Q: The target is UPF0342 protein OEOE_0901 from Oenococcus: MATLFDQAKLMARELQDSDEFKQLSTALAKVRADQEANSAFHDFQVAQKEIQELQSKGEEPKPEQIQRWQTTAQKAQQLKPIKDLSVVEQNLNNMLGEVNEIITAPLNELYLNN

The starting nanobody, numbered sequentially along the chain, is: QVQLQESGGGSVQAGGSLTLSCAASGYTSSIAETGWFRQAPGKENEGVAAIDISGGSTTYADSVKGRFTISRDNAKDTVYLRMNSLKPEDTAIYYCASMRKGILPSAPSVYWGQGTQVTVSS

Here is the predicted structure of the unmutated complex.
């Protein structure tokens, strides 16, 4: 209904105003401003996207593609801007998980209360 | 969304064995490729082993080939690292990390665990 989607739009606006979103925005800017971190992050994103595209086709990645994902993740994660980004991403993940629990609680109650 | 928790760390003598677990909770259908990483004191982070979503494709660092085996049980949403013939050089904090399934840009793109300590004494 229009009311549910209107509330979702309000939640998106509240997300943009949250400390978690602001910290993510700042962390991403620091990665992009650091040439080494930006390059490592890009290499990691390319390797990950290649595997994600195979997933969307139901295809299995080759060992070499997995190794490139792990190698690029390893190199990226050694850099402080990317370590800081990872922390902020995890905080946002935790917040979104709490929101999801609230939204889905009525569905869970339906199954529990028979 | 998704949380990863490592377990199974501890102290063993050289030559011993440990099995680490990386258990996922929350929206676990978004978990895909998973890797183990380790960081020893004073050293850089090192990729140890990784496995694809189906379990059919694996890779290992040269330093652990033949001694470590990665596997997954998707019914339990858990990835394992069986570590045999442990050496003092294997002493580190071990982390698991999983790629998020899907192409859409949403954070996080990788889920990280908190780490578990493995100590191998001579």
């Amino acid at each position: 209904m229009a009311t549910l989607f209107d509330q979702a739009k309000l939640m998106a606006r509240e997300l943009q105003d949250s400390d978690e979103f602001k910290q993510l925005s700042t962390a991403l800017a620091k990665v992009r401003a650091d040439q080494e971190a930006n390059s490592a992050f890009h290499d990691f994103q390319v390797a990950q996207k290649e595997i994600q595209e195979l997933q969307s086709k139901g295809e299995e990645p080759k060992p070499e593609q997995i190794q490139r994902w792990q190698t690029t993740a390893q190199k990226a994660q050694q850099l402080k801007p990317i370590k800081d980004l990872s922390v902020v991403e995890q905080n946002l993940n935790n917040m979104l998980g709490e929101v999801n629990e609230i939204i889905t609680a009525p569905l869970n109650e339906l199954y529990l209360n028979n | 969304q998704v949380q990863l928790q490592e377990s199974g760390g501890g102290s063993v003598q050289a030559g011993g064995s440990l099995t680490l677990s990386c258990a996922a909770s929350g929206y676990t259908s978004s978990i895909a490729e998973t890797g183990w990483f380790r960081q020893a004191p004073g050293k850089e982070n090192e990729g140890v082993a990784a496995i694809d979503i189906s379990g059919g494709s694996t890779t290992y660092a040269d330093s652990v080939k033949g001694r470590f085996t990665i596997s997954r049980d998707n019914a339990k949403d858990t990835v394992y690292l069986r570590m045999n013939s442990l050496k003092p050089e294997d002493t580190a904090i071990y982390y698991c990390a999983s790629m998020r399934k899907g192409i859409l840009p949403s954070a996080p793109s990788v889920y990280w665990g908190q780490g578990t300590q493995v100590t191998v004494s001579s």

A: All structures and binding changes here come from computer prediction, not from lab measurement.

Q: What does D52L+G56H+P108Y do to the nanobody?

A: In CDR2, Asp52 lies against the target's Glu60 and Pro61, and Gly56 grazes Glu60. In CDR3, Pro108 rests on target Glu89 and Asn93. The design is predicted to bind more weakly than the start, which remains the reference. No reliable pose emerges, though three larger side chains could crowd the interface.

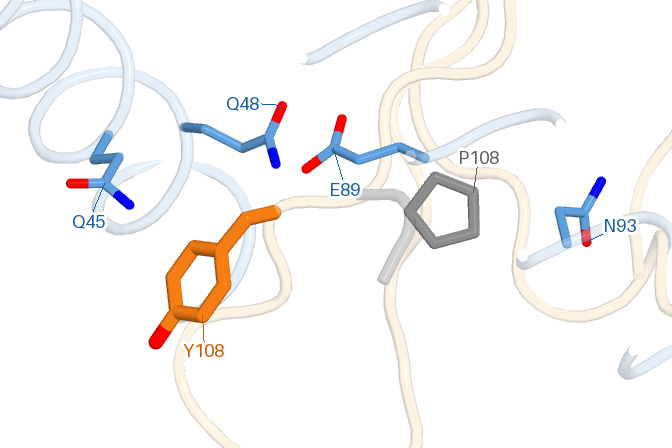
P108Y, laid onto the earlier pose, near Gln48, Glu89 and Asn93, with the old side chain gray, the new one orange and target residues blue. Dashes in these pictures mark polar contacts in a single prediction; the text follows the consensus of the predictions, so the two can differ.

Q: What about A32G+S98A+G102P?

A: Ala32 in CDR1 and Ser98 in CDR3 only brush the target's Gln55 and Trp69, respectively, while Gly102's backbone hydrogen-bonds to target Gln52. This design scores below the reference. Its placement is uncertain, but proline restricts the backbone and lacks an amide hydrogen, which may disturb that bond.

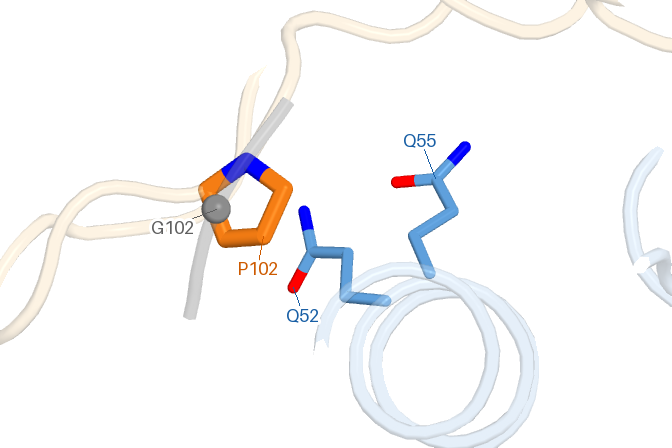
G102P beside target Gln52 and Gln55.

Q: And M99I+R100Q+G102K, all in CDR3?

A: Met99 sits against the target's Gln48, Ile51 and Trp69, and the backbones of Arg100 and Gly102 bond to target Gln52. The combination is predicted to diminish binding. With no dependable pose, the cause is unresolved.

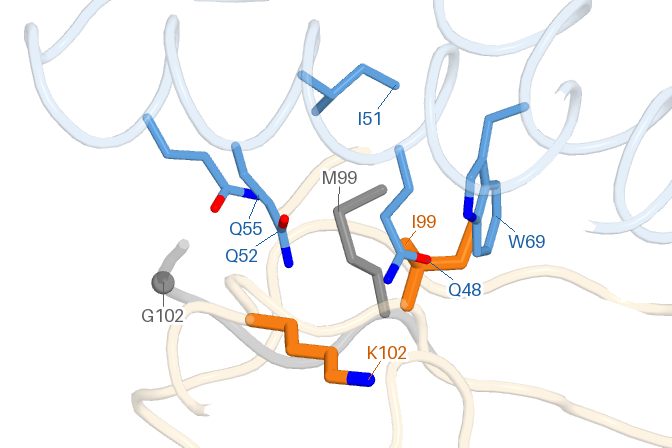
M99I and G102K, laid onto the earlier pose, near target Gln48, Ile51, Gln52 and Trp69.

Q: How does D52V+S54N+S57Y fare?

A: All three CDR2 residues meet the target's Glu60. Both serines hydrogen-bond to it, and Ser57 also bonds to the backbone of target Pro61. The design is expected to be a much weaker binder. The model cannot place it confidently; perhaps this target loop suits small polar partners better than a bulky ring.

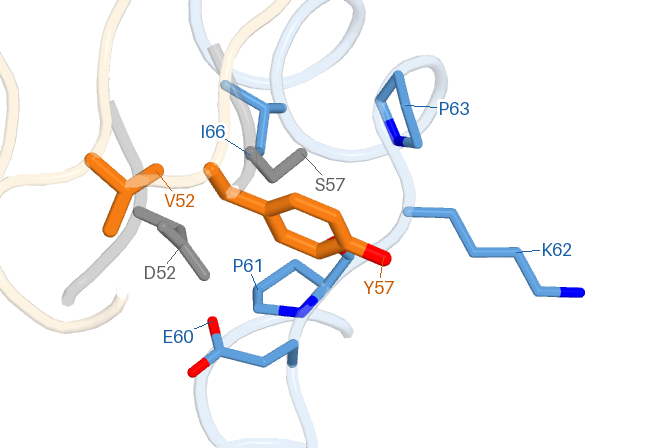
S57Y and D52V near target Glu60, Pro61 and Pro63.

Q: What happens with D52L alone?

A: Asp52 touches the target's Pro61 and holds its negative charge close to that of target Glu60. The mutant is predicted to bind worse, and has no trustworthy pose. Removing an apparent repulsion is evidently not enough, possibly because aspartate helps shape CDR2.

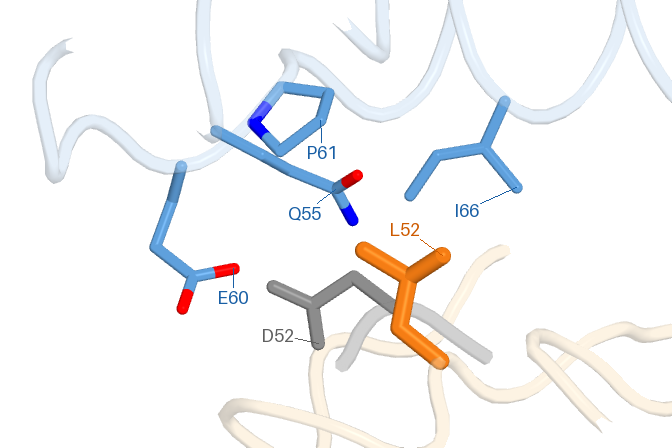
D52L beside target Glu60 and Pro61.

Q: What comes of A32I+I103V+S106K?

A: Ala32 skims the target's Gln55, Ile103 lies on target Gln52 and Glu53, and Ser106 has no steady partner. The design is predicted to bind more tightly and becomes the reference. Ile32 now packs against target Gln52 and Gln55, while Val103 and Lys106 make no lasting contact. Binder Thr59 gains target Pro63, although binder Glu33 and Ser54 lose hydrogen bonds. The longer side chain at 32 may supply useful packing, but its share is not isolated.

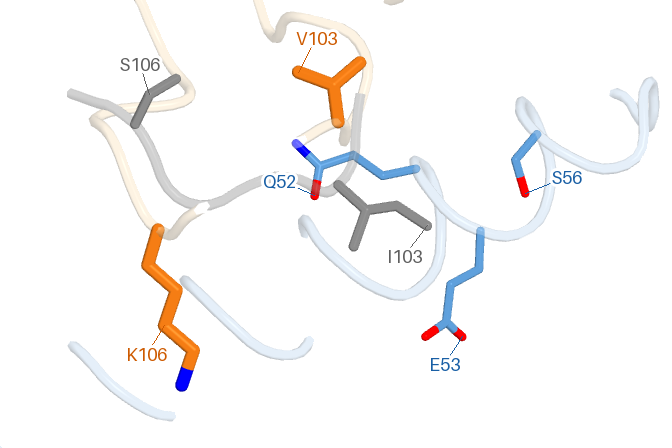
I103V and S106K near target Gln52, Glu53 and Ser56.

Q: And V110I?

A: Val110 in CDR3 rests on the target's aromatic Phe44 and Trp69. The mutation is predicted to boost binding and is carried forward. Isoleucine keeps both partners, and the backbone of neighboring Ser109 gains a hydrogen bond to target Gln48. The extra carbon probably fills this hydrophobic patch more snugly.

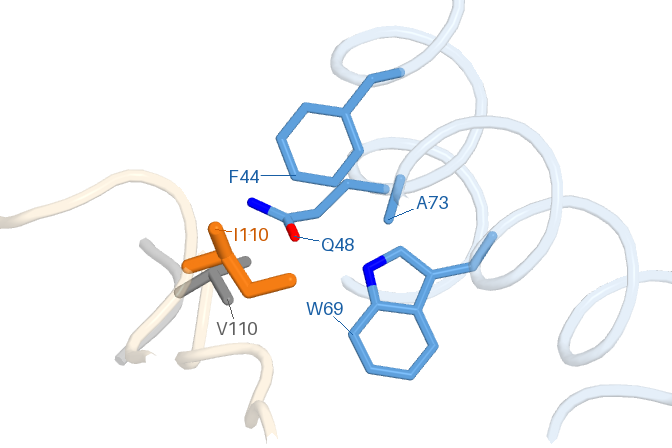
V110I among target Phe44, Gln48, Trp69 and Ala73.

Q: What does D52A+G55L+S109R do?

A: Asp52 contacts the target's Pro61, and Gly55 just reaches target Glu60. Ser109 touches target Phe44 and bonds through its backbone to Gln48. This design scores far below the reference. No convincing pose is found, though arginine may be too long for the serine's place.

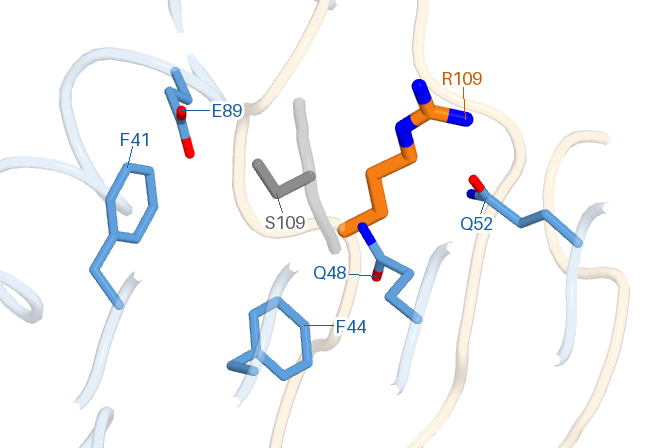
S109R near target Phe44, Gln48 and Glu89.

Q: What about M99I by itself?

A: Met99 nestles among the target's Gln48, Ile51, Gln52 and Trp69. The mutant is predicted to bind much more weakly. Isoleucine keeps these partners except Gln52. Elsewhere, binder Glu33 loses target Ile51, and the nanobody's first two residues lose contacts with target Leu96 and Asn93. A flexible, unbranched chain probably fits here in a way that a β-branched one cannot.

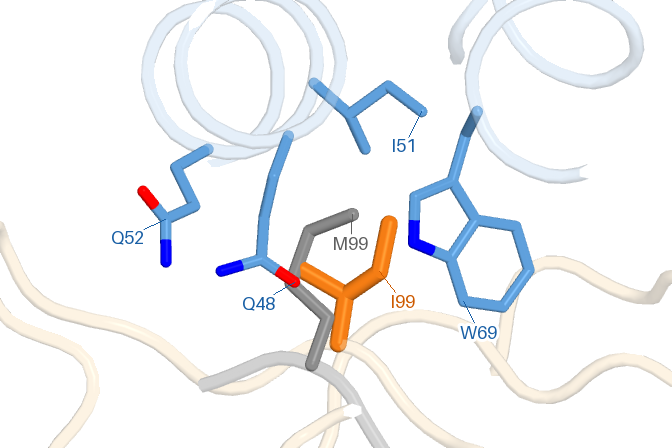
M99I among target Gln48, Ile51, Gln52 and Trp69.

Q: How about E33T+T34I+I110V?

A: In CDR1, Glu33 lies against the target's Ile51, Ile66 and Trp69, and Thr34 grazes Trp69. Ile110 covers target Phe44 and Trp69. The design is expected to be a far weaker binder, with no settled pose. It undoes the favorable isoleucine at 110, and shortening residue 33 may cost further packing.

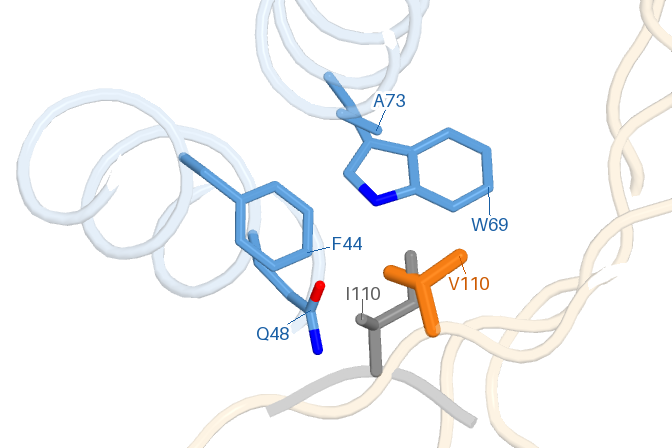
I110V near target Phe44 and Trp69.

Q: What is the effect of Y27D+G55S+L104Q?

A: Tyr27 in CDR1 and Leu104 in CDR3 have no steady partners, and Gly55 lightly touches the target's Glu60. The design is predicted to bind better and takes over as the reference. Ser55 packs on Glu60, while Asp27 and Gln104 stay free. Binder Gly102 and Val103 regain contact with target Gln52, and Val103 with Glu53. Binder Asp52 no longer sits close to the charge of Glu60, though Asn45 and Ser57 each lose a backbone bond. A better seating of the loops may explain the gain, which cannot be assigned to one mutation.

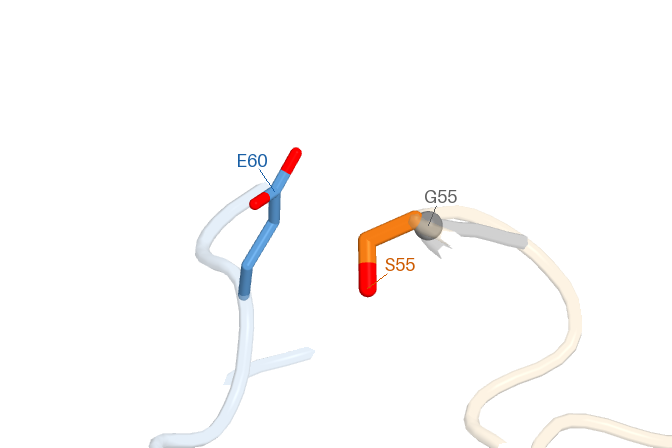
G55S beside target Glu60.

Q: And M99I+P105N+S109N?

A: Met99 fills its site by the target's Ile51 and Trp69, and Pro105 has no regular contact. Ser109 hydrogen-bonds to target Gln48 and Glu89. The mutations are predicted to diminish binding sharply. The nanobody adopts a different pose: Ile99 keeps only Trp69, Asn109 hardly reaches Gln48, and Asn105's backbone bonds to Gln48 instead. CDR3 seems to lose its anchoring.

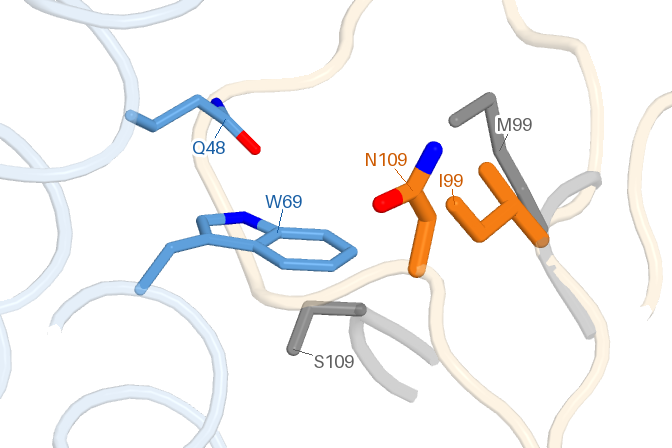
M99I and S109N near target Gln48 and Trp69, with the old binder laid onto the new pose.

Q: What about M99I+R100Q+P105N?

A: Besides Met99 and the unengaged Pro105, this changes Arg100, whose backbone bonds to the target's Gln52. The design scores far below the reference. All three positions keep their contact patterns, but the pose shifts. Binder Val2 loses its bond to target Asn93 and Glu33 loses target Ile51, as with M99I alone, which makes that mutation a likely contributor.

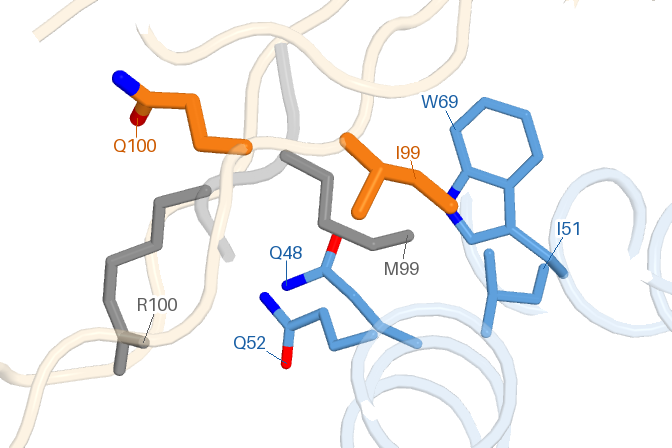
M99I and R100Q near target Gln48, Ile51, Gln52 and Trp69.

Q: And T34I+M99I+P105N?

A: Here the same methionine and proline change along with Thr34, which brushes the target's Trp69. The design is predicted to bind much worse. Ile34 still only brushes Trp69 and Ile99 keeps the methionine's partners, but the pose moves and those Val2 and Glu33 contacts vanish again. Keeping the same neighbors apparently does not guarantee the same fit.

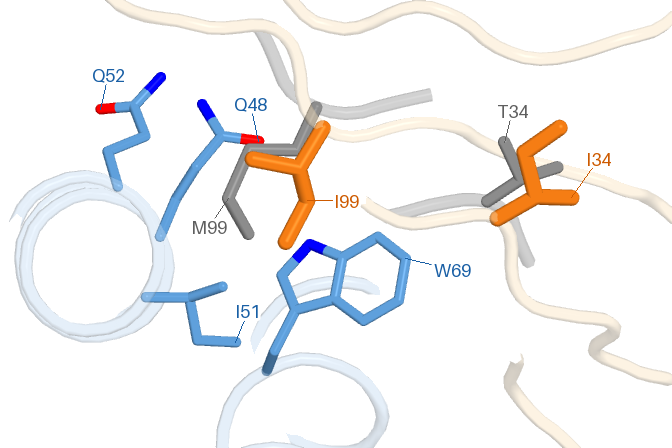
M99I and T34I near target Ile51 and Trp69.

Q: What does D52E+S55H+A107E do?

A: Asp52 rests on the target's Pro61 and Ser55 on target Glu60, while Ala107 in CDR3 grazes target Leu24 and Leu92. The design is expected to be a much weaker binder. Glu52 and His55 keep those partners, Glu107 finds none, and binder Val103 loses target Glu53. These modest changes hardly explain the drop, though a charge may be unwelcome near the leucines.

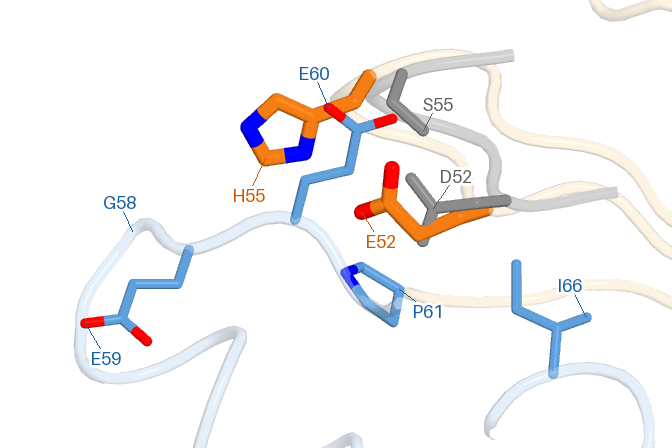
D52E and S55H near target Glu59, Glu60 and Pro61.

Q: How does E33D+K101L+I110R turn out?

A: Glu33 contacts the target's Ile51 and Trp69, Lys101 in CDR3 lies along target Gln55, and Ile110 sits on target Phe44 and Trp69. The design is predicted to bind far more weakly and cannot be placed reliably. A long, charged arginine plausibly fits poorly where compact hydrophobic residues sat.

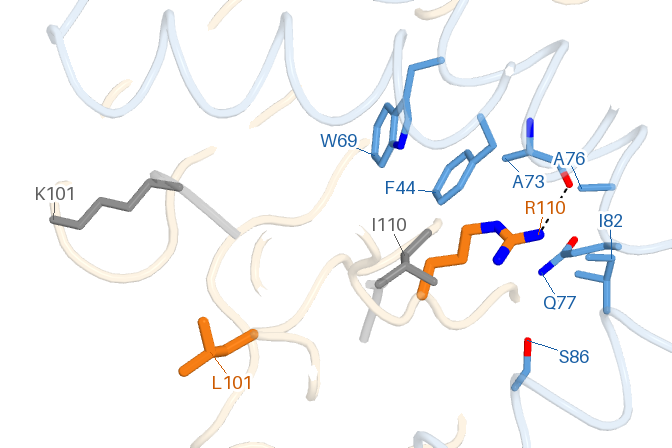
I110R and K101L, with target Phe44, Trp69 and Ala73.

Q: What about T59M+V103H+S109E?

A: Thr59 in CDR2 touches the target's Pro63 and Ile66, Val103 touches target Gln52 and Glu53, and Ser109 bonds to target Gln48 and Glu89. The result scores far below the reference. Met59 trades Pro63 for Gln67 and Gln70, and His103 makes no steady contact. Glu109 keeps the backbone bond to Gln48 but replaces the bonds to Glu89 with a nearby like charge, which is probably costly.

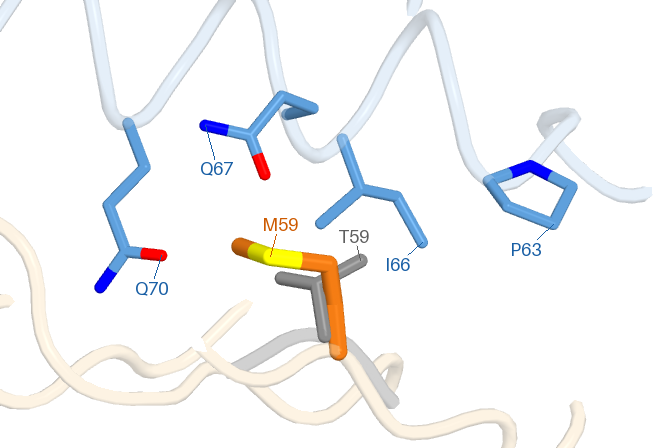
T59M among target Pro63, Ile66, Gln67 and Gln70.

Q: And E33R+A50V+A107T?

A: Glu33 leans on the target's Ile51 and Trp69. Ala50 in CDR2 skims target Ile66, Trp69 and Gln70, and Ala107 skims target Leu24 and Leu92. The set is predicted to diminish binding greatly. No clear pose results, so crowding by the larger residues is only a possibility.

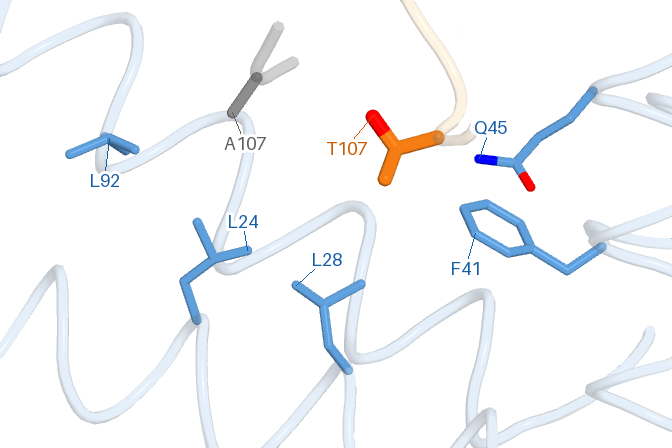
A107T, laid onto the earlier pose, near target Leu24, Phe41 and Leu92.

Q: What happens with G35L+D52E+Y111H?

A: Gly35 in CDR1 just meets the target's Trp69 and Gln70, Asp52 touches target Pro61, and Tyr111 in CDR3 rests on target Asn93. The design is predicted to bind much worse, and its pose is uncertain. There may be no room for leucine where glycine faces the target helix.

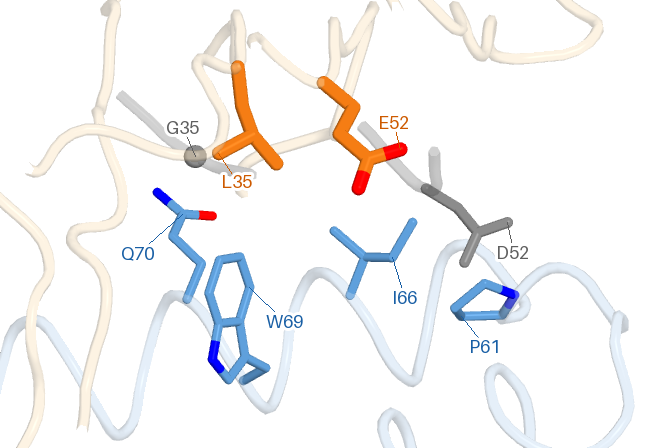
G35L and D52E near target Pro61, Trp69 and Gln70.

Q: Which design is best overall?

A: The one carrying Y27D+A32I+G55S+I103V+L104Q+S106K+V110I. It has a confidently modelled interface and is predicted to bind far more tightly than the start: QVQLQESGGGSVQAGGSLTLSCAASGDTSSIIETGWFRQAPGKENEGVAAIDISSGSTTYADSVKGRFTISRDNAKDTVYLRMNSLKPEDTAIYYCASMRKGVQPKAPSIYWGQGTQVTVSS

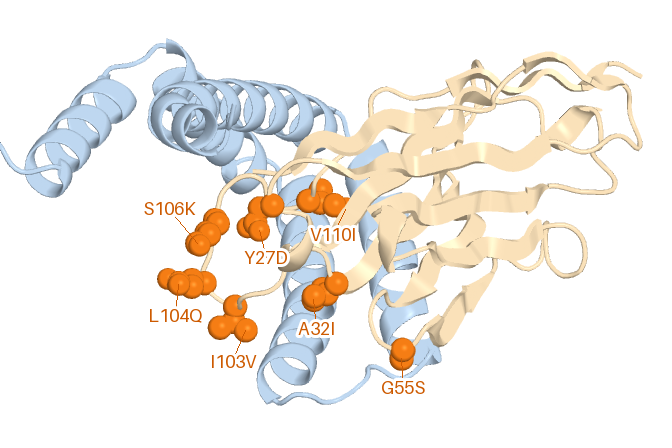
The final complex, with the target pale blue, the binder pale orange and side chains that differ from the start as orange spheres.

Q: What does this target want from a binder?

A: The predictions favor hydrophobic side chains of the right shape around the target's Phe44, Ile51 and Trp69. Single mutations support binder Ile110 over valine and Met99 over isoleucine. They also favor Asp52 over leucine beside target Pro61.

Evidence from combined mutations is less direct. It favors binder Ile32 against target Gln52 and Gln55, Glu33 against Ile51 and Trp69, and small polar serines at 55 and 109, facing target Glu60 and Glu89. Backbone bonds from CDR3 to target Gln48 and Gln52 help carry the modelled interface, as does the framework, with Phe37 lying on target Gln70, Ala73 and Gln74.

Isoleucine at binder position 99 is best avoided. With less certainty, so are proline at 102, a charge at 110, an acid at 109, and extra bulk at 35, 50 or 107, where a light touch need not mean spare room.